The target is a GerMN domain-containing protein from Micromonospora.

Target sequence: MTVGPSGCDSIPGRFAYVHLLQWATDTAIAGNSTTTRIVLFEEQRWRADDASGRVVRSRYPDGNQPTDDSTYYPGELDGPIGPIAADPAALNANIDATQPRFLGPTSVIRGLVSLLGWRTPNQAARTAVLTVLRDTPGITYHGSVTDRAGRTGIGVSATSDDIRFLLILNPTTGELLAYERAALTPPPGSDRTGPLVDDYQLFLVHTRADSSSNS

Starting minibinder sequence: MYEIELLNEEELTEEDLELAEKYIKMLRLFADFLTGQPPNQTVIIESSKGIEFIFNVKKIEED

A model of the two together, with the target as the first chain:
Amino acid sequence: MTVGPSGCDSIPGRFAYVHLLQWATDTAIAGNSTTTRIVLFEEQRWRADDASGRVVRSRYPDGNQPTDDSTYYPGELDGPIGPIAADPAALNANIDATQPRFLGPTSVIRGLVSLLGWRTPNQAARTAVLTVLRDTPGITYHGSVTDRAGRTGIGVSATSDDIRFLLILNPTTGELLAYERAALTPPPGSDRTGPLVDDYQLFLVHTRADSSSNS
Amino acid sequence: MYEIELLNEEELTEEDLELAEKYIKMLRLFADFLTGQPPNQTVIIESSKGIEFIFNVKKIEED
């Protein structure tokens, strides 16, 4: 299976640039009461191949001032140095450097998020991602899934310990649109009728930039 | 459709109340995450200043 070209394939720039919103929750259930604590973030990520870059993180939508604005020298950002590998075997090594694949398919999903959420893979690398997903036992394909920005993509997931990790990928380019973590099983005595999404990352922009200015 | 009520209005400044309106808009935008949750729940959002905003979120069926 191959993916089509993306605008990022031809855009020059020192940095991969990623802009995302994050919804994160922690839910407590006491008797018949449910309390959900929500944290809403907006994040901008600049990552060069040498693992230098910048991260700007704000509480969304109240942030006139970032809660974090950090600059990173070469090697300081986490994860493998260099672009995402376009060879599936080398891509598996990239994943293992962040999430050991022997722990199961959920580690593959989580490893891919840690790579794709910081980088702008070329067409060959995006094809390699699909090859790795196809070849990983325990990956579920959901067909069309709509993200919280209203974009329709291809959903792929893995589940362990009743926690589902889902990626939504652009159906034409294979670019990352969204990531979702959901607790599937309500506790005994709960009046919850379905999954609880407790982490959702919505990737609004993937491009490249020469500068780490956010204006 | 969700009905959202700020529960701790008496503990908030006028500036904080303006922020609460923005949180209500965001909760409506992401309300579908609550589809599997109880139809009536307490939601807490903490601001950049560390102020807690406590909401009741109630699911209303749309026609």

Every structure described here, and every gain, loss or lack of change in binding, is a computational estimate rather than a measurement.

What happens in the first step, M26F/Q37L? The binder's M26, in its first helix, packs against target Y60 and P61, and its loop residue Q37 rests on target L196.

Prediction: Binding is essentially unchanged, so the starting sequence remains the working design. F26 turns toward target W23, I38 and L40, while L37 keeps L196 and adds target T36. Binder F33, however, loses touch with target R148 and Y200, so gains and losses may cancel.

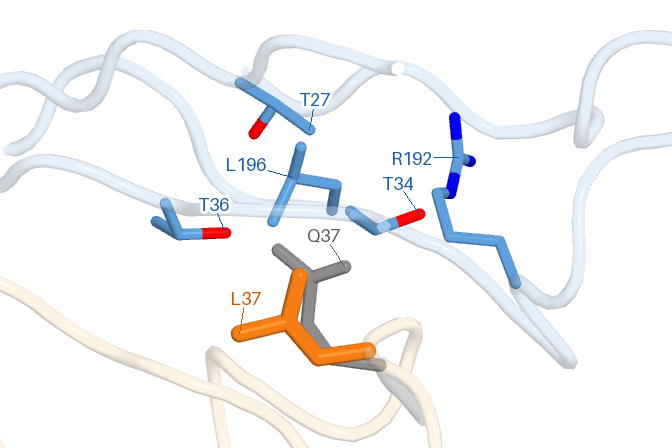
Q37L is shown beside target T27, T34, T36, R192 and L196, with the old side chain gray, the new one orange and target residues blue. The close-ups each come from a single predicted structure, whose polar contacts are dashed; the text counts only contacts that most of the models share.

How does Y23H/L27R/T42Y fare? In the binder's helix, Y23 packs on target P61 and hydrogen-bonds to D62, and L27 lies against target W23. Binder T42, in the second strand, pairs through its backbone with target T34 and T36.

Prediction: This variant is predicted to bind far worse and is set aside. Its placement is too uncertain to read new contacts. A charged arginine beside the nonpolar W23 ring is a plausible cost, though any of the substitutions could contribute.

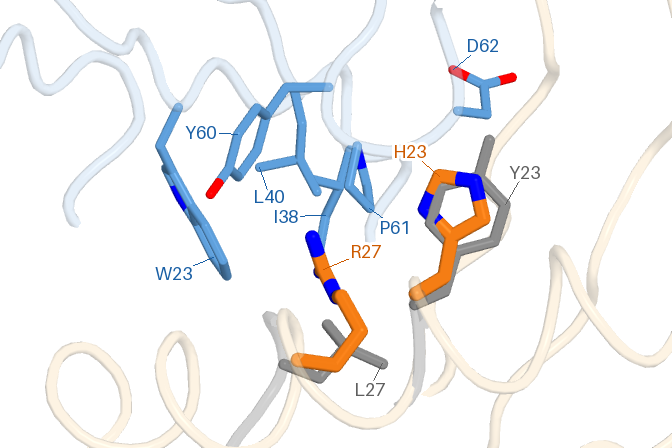
Y23H/L27R is overlaid on the earlier design's pose, near target W23, Y60, P61 and D62.

What about P38E/E46Y? Binder P38 sits in the loop against target T34 and D191, and E46, in the second strand, makes a backbone hydrogen bond to target R59.

Prediction: Predicted binding is far worse, with no reliable pose, and the working design stays. The step puts a negative charge near target D191 and removes one near R59, and either could be unfavorable.

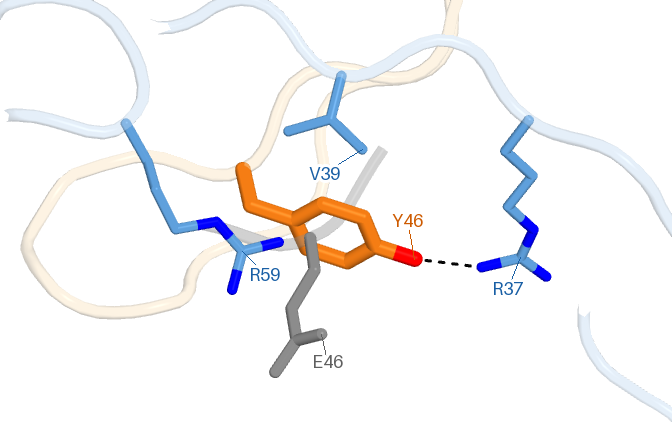
E46Y is shown with target R37, V39 and R59.

What does K22Y/F30Q do? On the binder's helix, K22 touches target P61, and F30 packs against target W23 and R148.

Prediction: The pair is predicted to bind worse and is dropped. No dependable structure emerges, but glutamine probably makes a poor substitute for a flat ring lying against tryptophan and arginine. K22Y may share the blame.

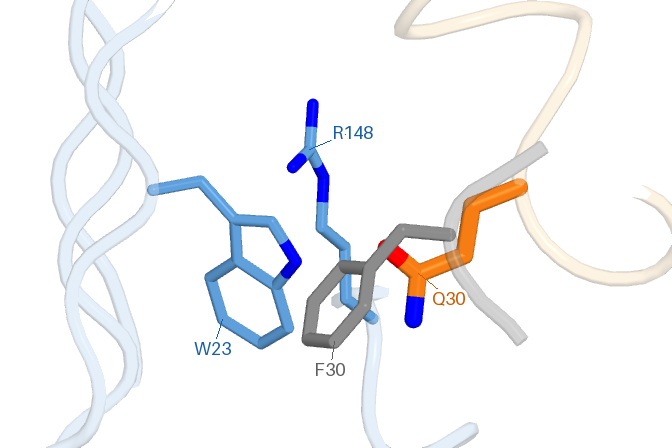
F30Q appears next to target W23 and R148.

Where does L19D/L27Y lead? Both leucines belong to the binder's helix, L19 contacting target D62 and L27 contacting target W23.

Prediction: It leads to worse predicted binding, and neither substitution is kept. The pose is uncertain, but aspartate at 19 could repel target D62, and tyrosine may be too bulky for the space at 27.

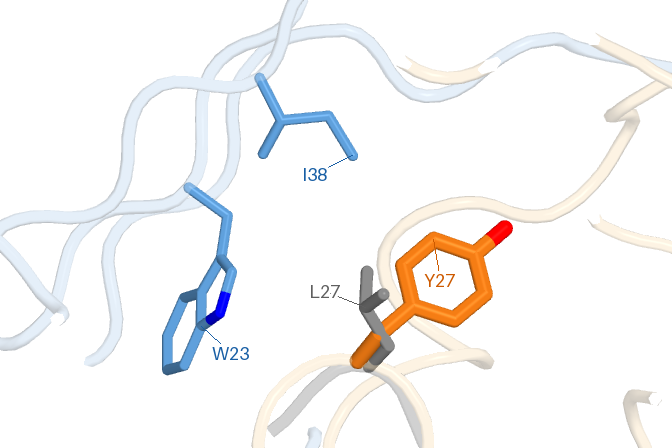
L27Y is drawn with target W23 and I38.

What is the effect of T42F/E52Q? Binder T42 makes backbone hydrogen bonds with target T34 and T36, and E52, in the third strand, forms a salt bridge with target R37.

Prediction: The variant is expected to bind worse, has no clear docking position and is discarded. Glutamine lacks the charge for a salt bridge. Phenylalanine can still pair through its backbone, but losing a threonine, whose branched side chain favors strands, might weaken that pairing.

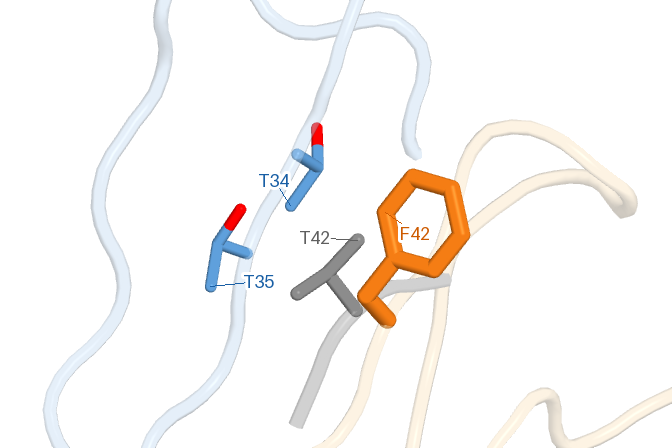
T42F is shown beside target T34 and T35.

How about L19F/K22R? These binder helix positions face a target loop, with L19 against D62 and K22 against P61.

Prediction: The design is predicted to bind worse, so the working design stands. Both substitutions keep the general chemistry while adding bulk, which this spot may not accommodate. Without a trustworthy pose, the cause remains unclear.

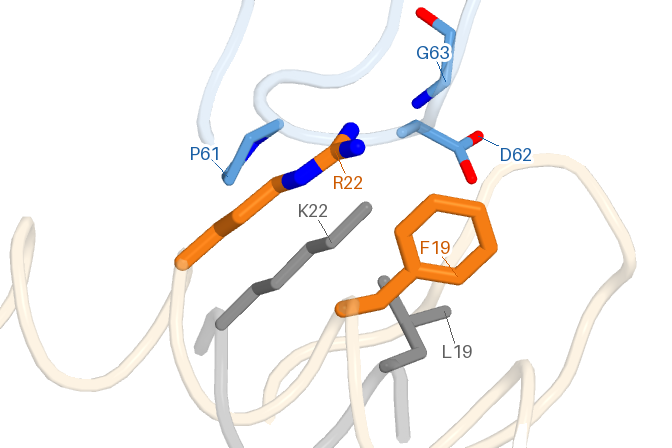
L19F/K22R is shown facing target P61, D62 and G63.

What follows from K22M/E46L? The binder's K22 lies against target P61, and the backbone of its E46 bonds to target R59.

Prediction: This one is predicted to bind far worse, cannot be placed with confidence and is not kept. Both steps that replace E46 with an uncharged, largely nonpolar residue fare very poorly. A backbone bond alone does not explain that, but the glutamate's charge may suit the nearby target arginines. Neither step changes E46 alone.

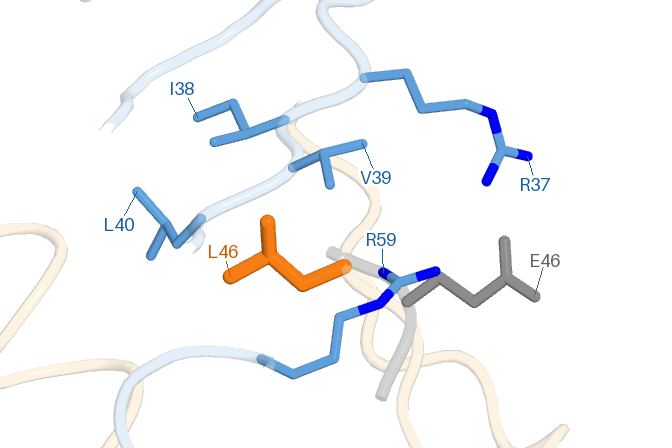
E46L is laid onto the earlier design's pose, among target R37, I38, V39, L40 and R59.

What comes of M26Q/L27M? In the binder's helix, M26 packs on target Y60 and P61, and L27 on target W23.

Prediction: Predicted binding is about the same, and the working design is unchanged. Q26 keeps Y60, and M27 moves to target I38. Binder Y23 loses its hydrogen bond to target D62, while binder F33 trades target V197 and Y200 for T25. Position 26 seems tolerant, and a flexible nonpolar chain may suit 27 better than arginine or tyrosine.

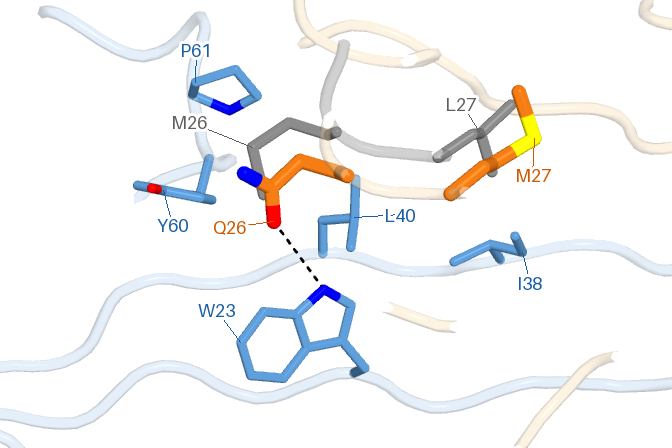
M26Q/L27M is shown with target W23, I38, L40, Y60 and P61.

How does the binder respond to F33L/G36E? Its F33, late in the helix, nestles among target W23, R148, V197 and Y200. Its loop residue G36 makes backbone hydrogen bonds with target T193 and G194.

Prediction: It is predicted to bind worse, and the substitutions are dropped. No firm pose is available. Leucine probably fills the pocket less fully than phenylalanine, and a long, charged side chain at 36 may crowd the target's loop.

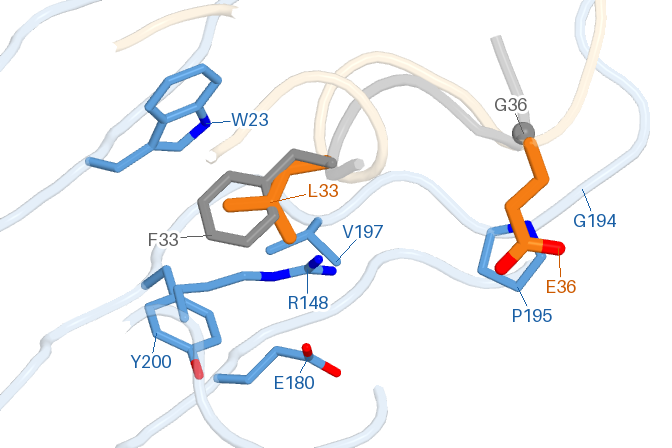
F33L/G36E is drawn near target W23, R148, E180, G194, V197 and Y200.

What does D32E/F33M/E52K bring? Binder D32, in the helix, forms a salt bridge with target R148, F33 occupies the pocket beside target W23, and binder E52 pairs with target R37.

Prediction: The result is far worse predicted binding, with no convincing pose, so the working design holds. Lysine at 52 would turn attraction to R37 into repulsion, and methionine removes the ring at 33. The longer acid at 32 cannot be judged separately.

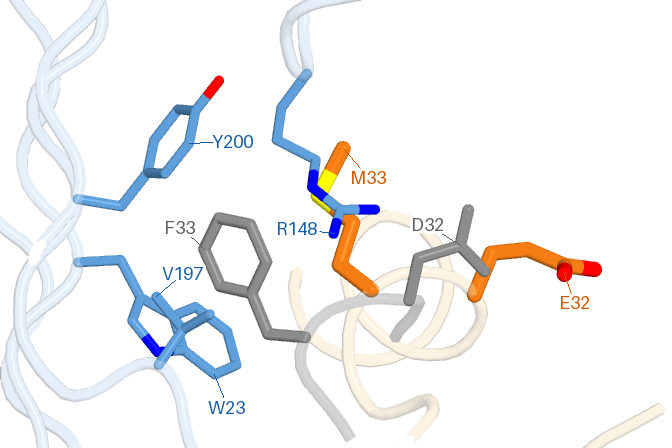
D32E/F33M is superimposed on the earlier design's pose, with target W23, R148, V197 and Y200.

And F33L/E52V? Here too, binder F33 starts among target W23, R148, V197 and Y200, and binder E52 is salt-bridged to target R37.

Prediction: Binding is computed to be worse, the pose is unresolved and the variant is left behind. Every step replacing F33 or E52 loses ground, suggesting that the ring and the negative charge matter, although neither is changed alone.

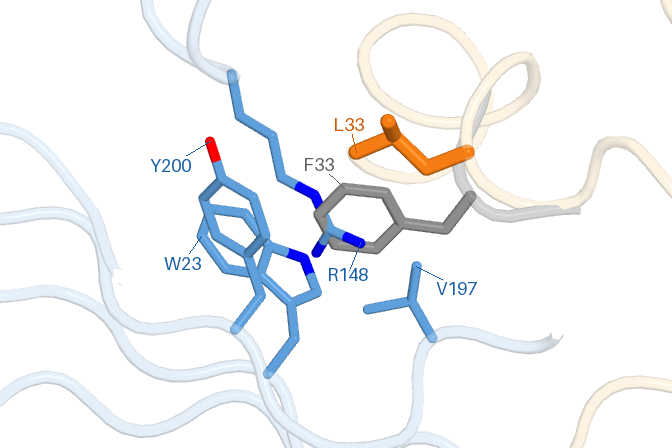
F33L is shown amid target W23, R148, V197 and Y200.

What happens with M26F/P38S/Q41V? Binder M26 packs on target Y60 and P61, and binder P38 on target T34 and D191. Binder Q41, in the second strand, hydrogen-bonds to target T36.

Prediction: This variant is predicted to bind far better and becomes the working design. F26 packs on target W23 and L40, S38 hydrogen-bonds to target D191 and touches R192, and V41 rests on target T34. Binder F33 gains a backbone bond to target V197 and binder L34 reaches target I38, while the Y23 bond to target D62 disappears.

Valine favors strands, and serine may let the loop settle differently from proline. M26F also appears in the neutral first step, so the gain may depend on these partners or on the combination.

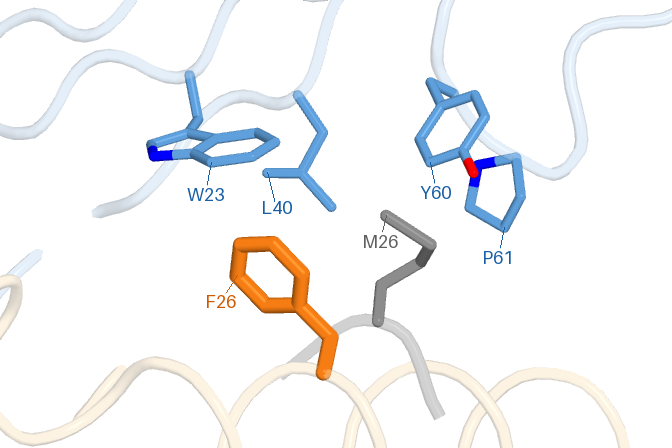
M26F is shown with target W23, L40, Y60 and P61.

With that working design, what does G36A/K59E do? Binder G36 bonds through its backbone to target T193 and G194, and K59, in the third strand, only grazes target T193.

Prediction: The pair is predicted to bind better and is carried forward. A36 keeps the backbone bond to G194 and packs against it, and E59 forms a salt bridge with target R192. Binder T35 and Q37 gain hydrogen bonds to target R192 and G194 respectively, while the F33 bond to V197 and the S38 bond to D191 are lost. The charge reversal plausibly helps, and alanine may fit where glutamate would not, but their shares cannot be separated.

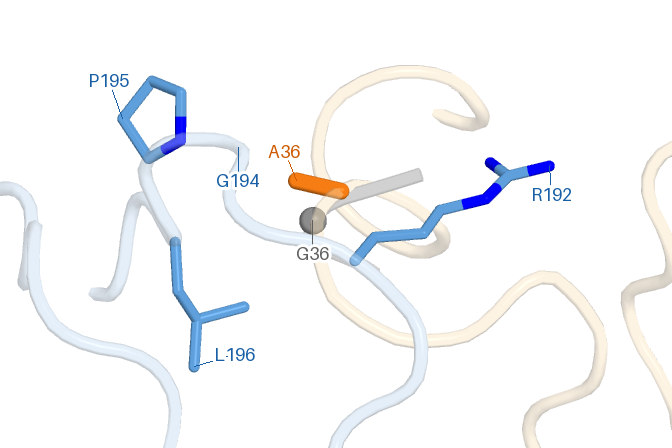
G36A is shown beside target R192, G194, P195 and L196.

What does Q37V/S47N change? Binder Q37 now packs on target P186 and L196 and hydrogen-bonds to the backbone of target D191 and G194. Binder S47, in the second strand, just brushes target R59 and D62.

Prediction: The variant is predicted to bind better and takes over as the working design. V37 keeps P186, L196 and the D191 bond, giving up the G194 bond and gaining a backbone bond to target R192. N47 remains marginal. The contacts point toward valine, whose compact, branched shape may steady the loop, though it is not tested alone.

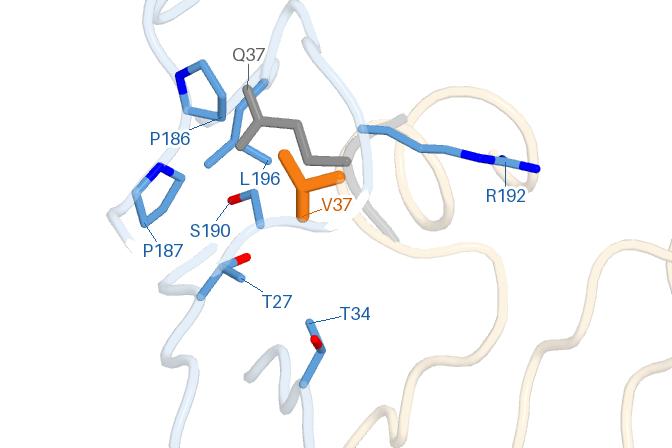
Q37V is drawn among target T27, T34, P186, P187, S190, R192 and L196.

The best design overall carries M26F/G36A/Q37V/P38S/Q41V/S47N/K59E. It is predicted to bind far better than the starting design, with a confidently modelled interface.

Final sequence: MYEIELLNEEELTEEDLELAEKYIKFLRLFADFLTAVSPNVTVIIENSKGIEFIFNVKEIEED

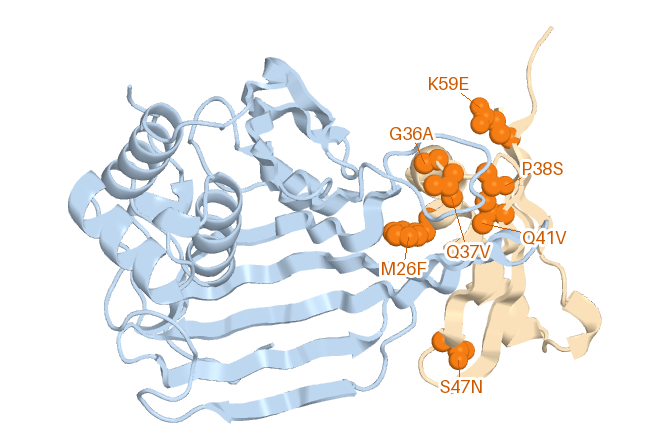
The whole final complex shows the target in pale blue, the binder in pale orange and side chains that differ from the start as orange spheres.

What does this target want from a binder? The predictions favor a nonpolar helix face over target W23, with phenylalanines at binder 30 and 33 also reaching R148 and Y200, leucine at 34, and leucine or methionine at 27. Position 26 is more forgiving, with phenylalanine in the best design. Binder L19, K22 and Y23 cover target P61, although the Y23 hydrogen bond seems dispensable.

The predictions also favor backbone pairing of binder 42 and 44 with target T34, T36 and I38, with valine at binder 41, and compact residues at binder 36 to 38 beside the target loop around R192. Acidic side chains suit the target's arginines: binder D32 for R148, E52 for R37, E59 for R192 and perhaps E46 near R59.

Since every step combines substitutions, the warnings are inferences. For binder positions, they argue against losing the rings at 30 and 33, removing the acids at 46 and 52, placing acids at 19, 36 or 38, and adding bulky side chains at 19, 27 or 42.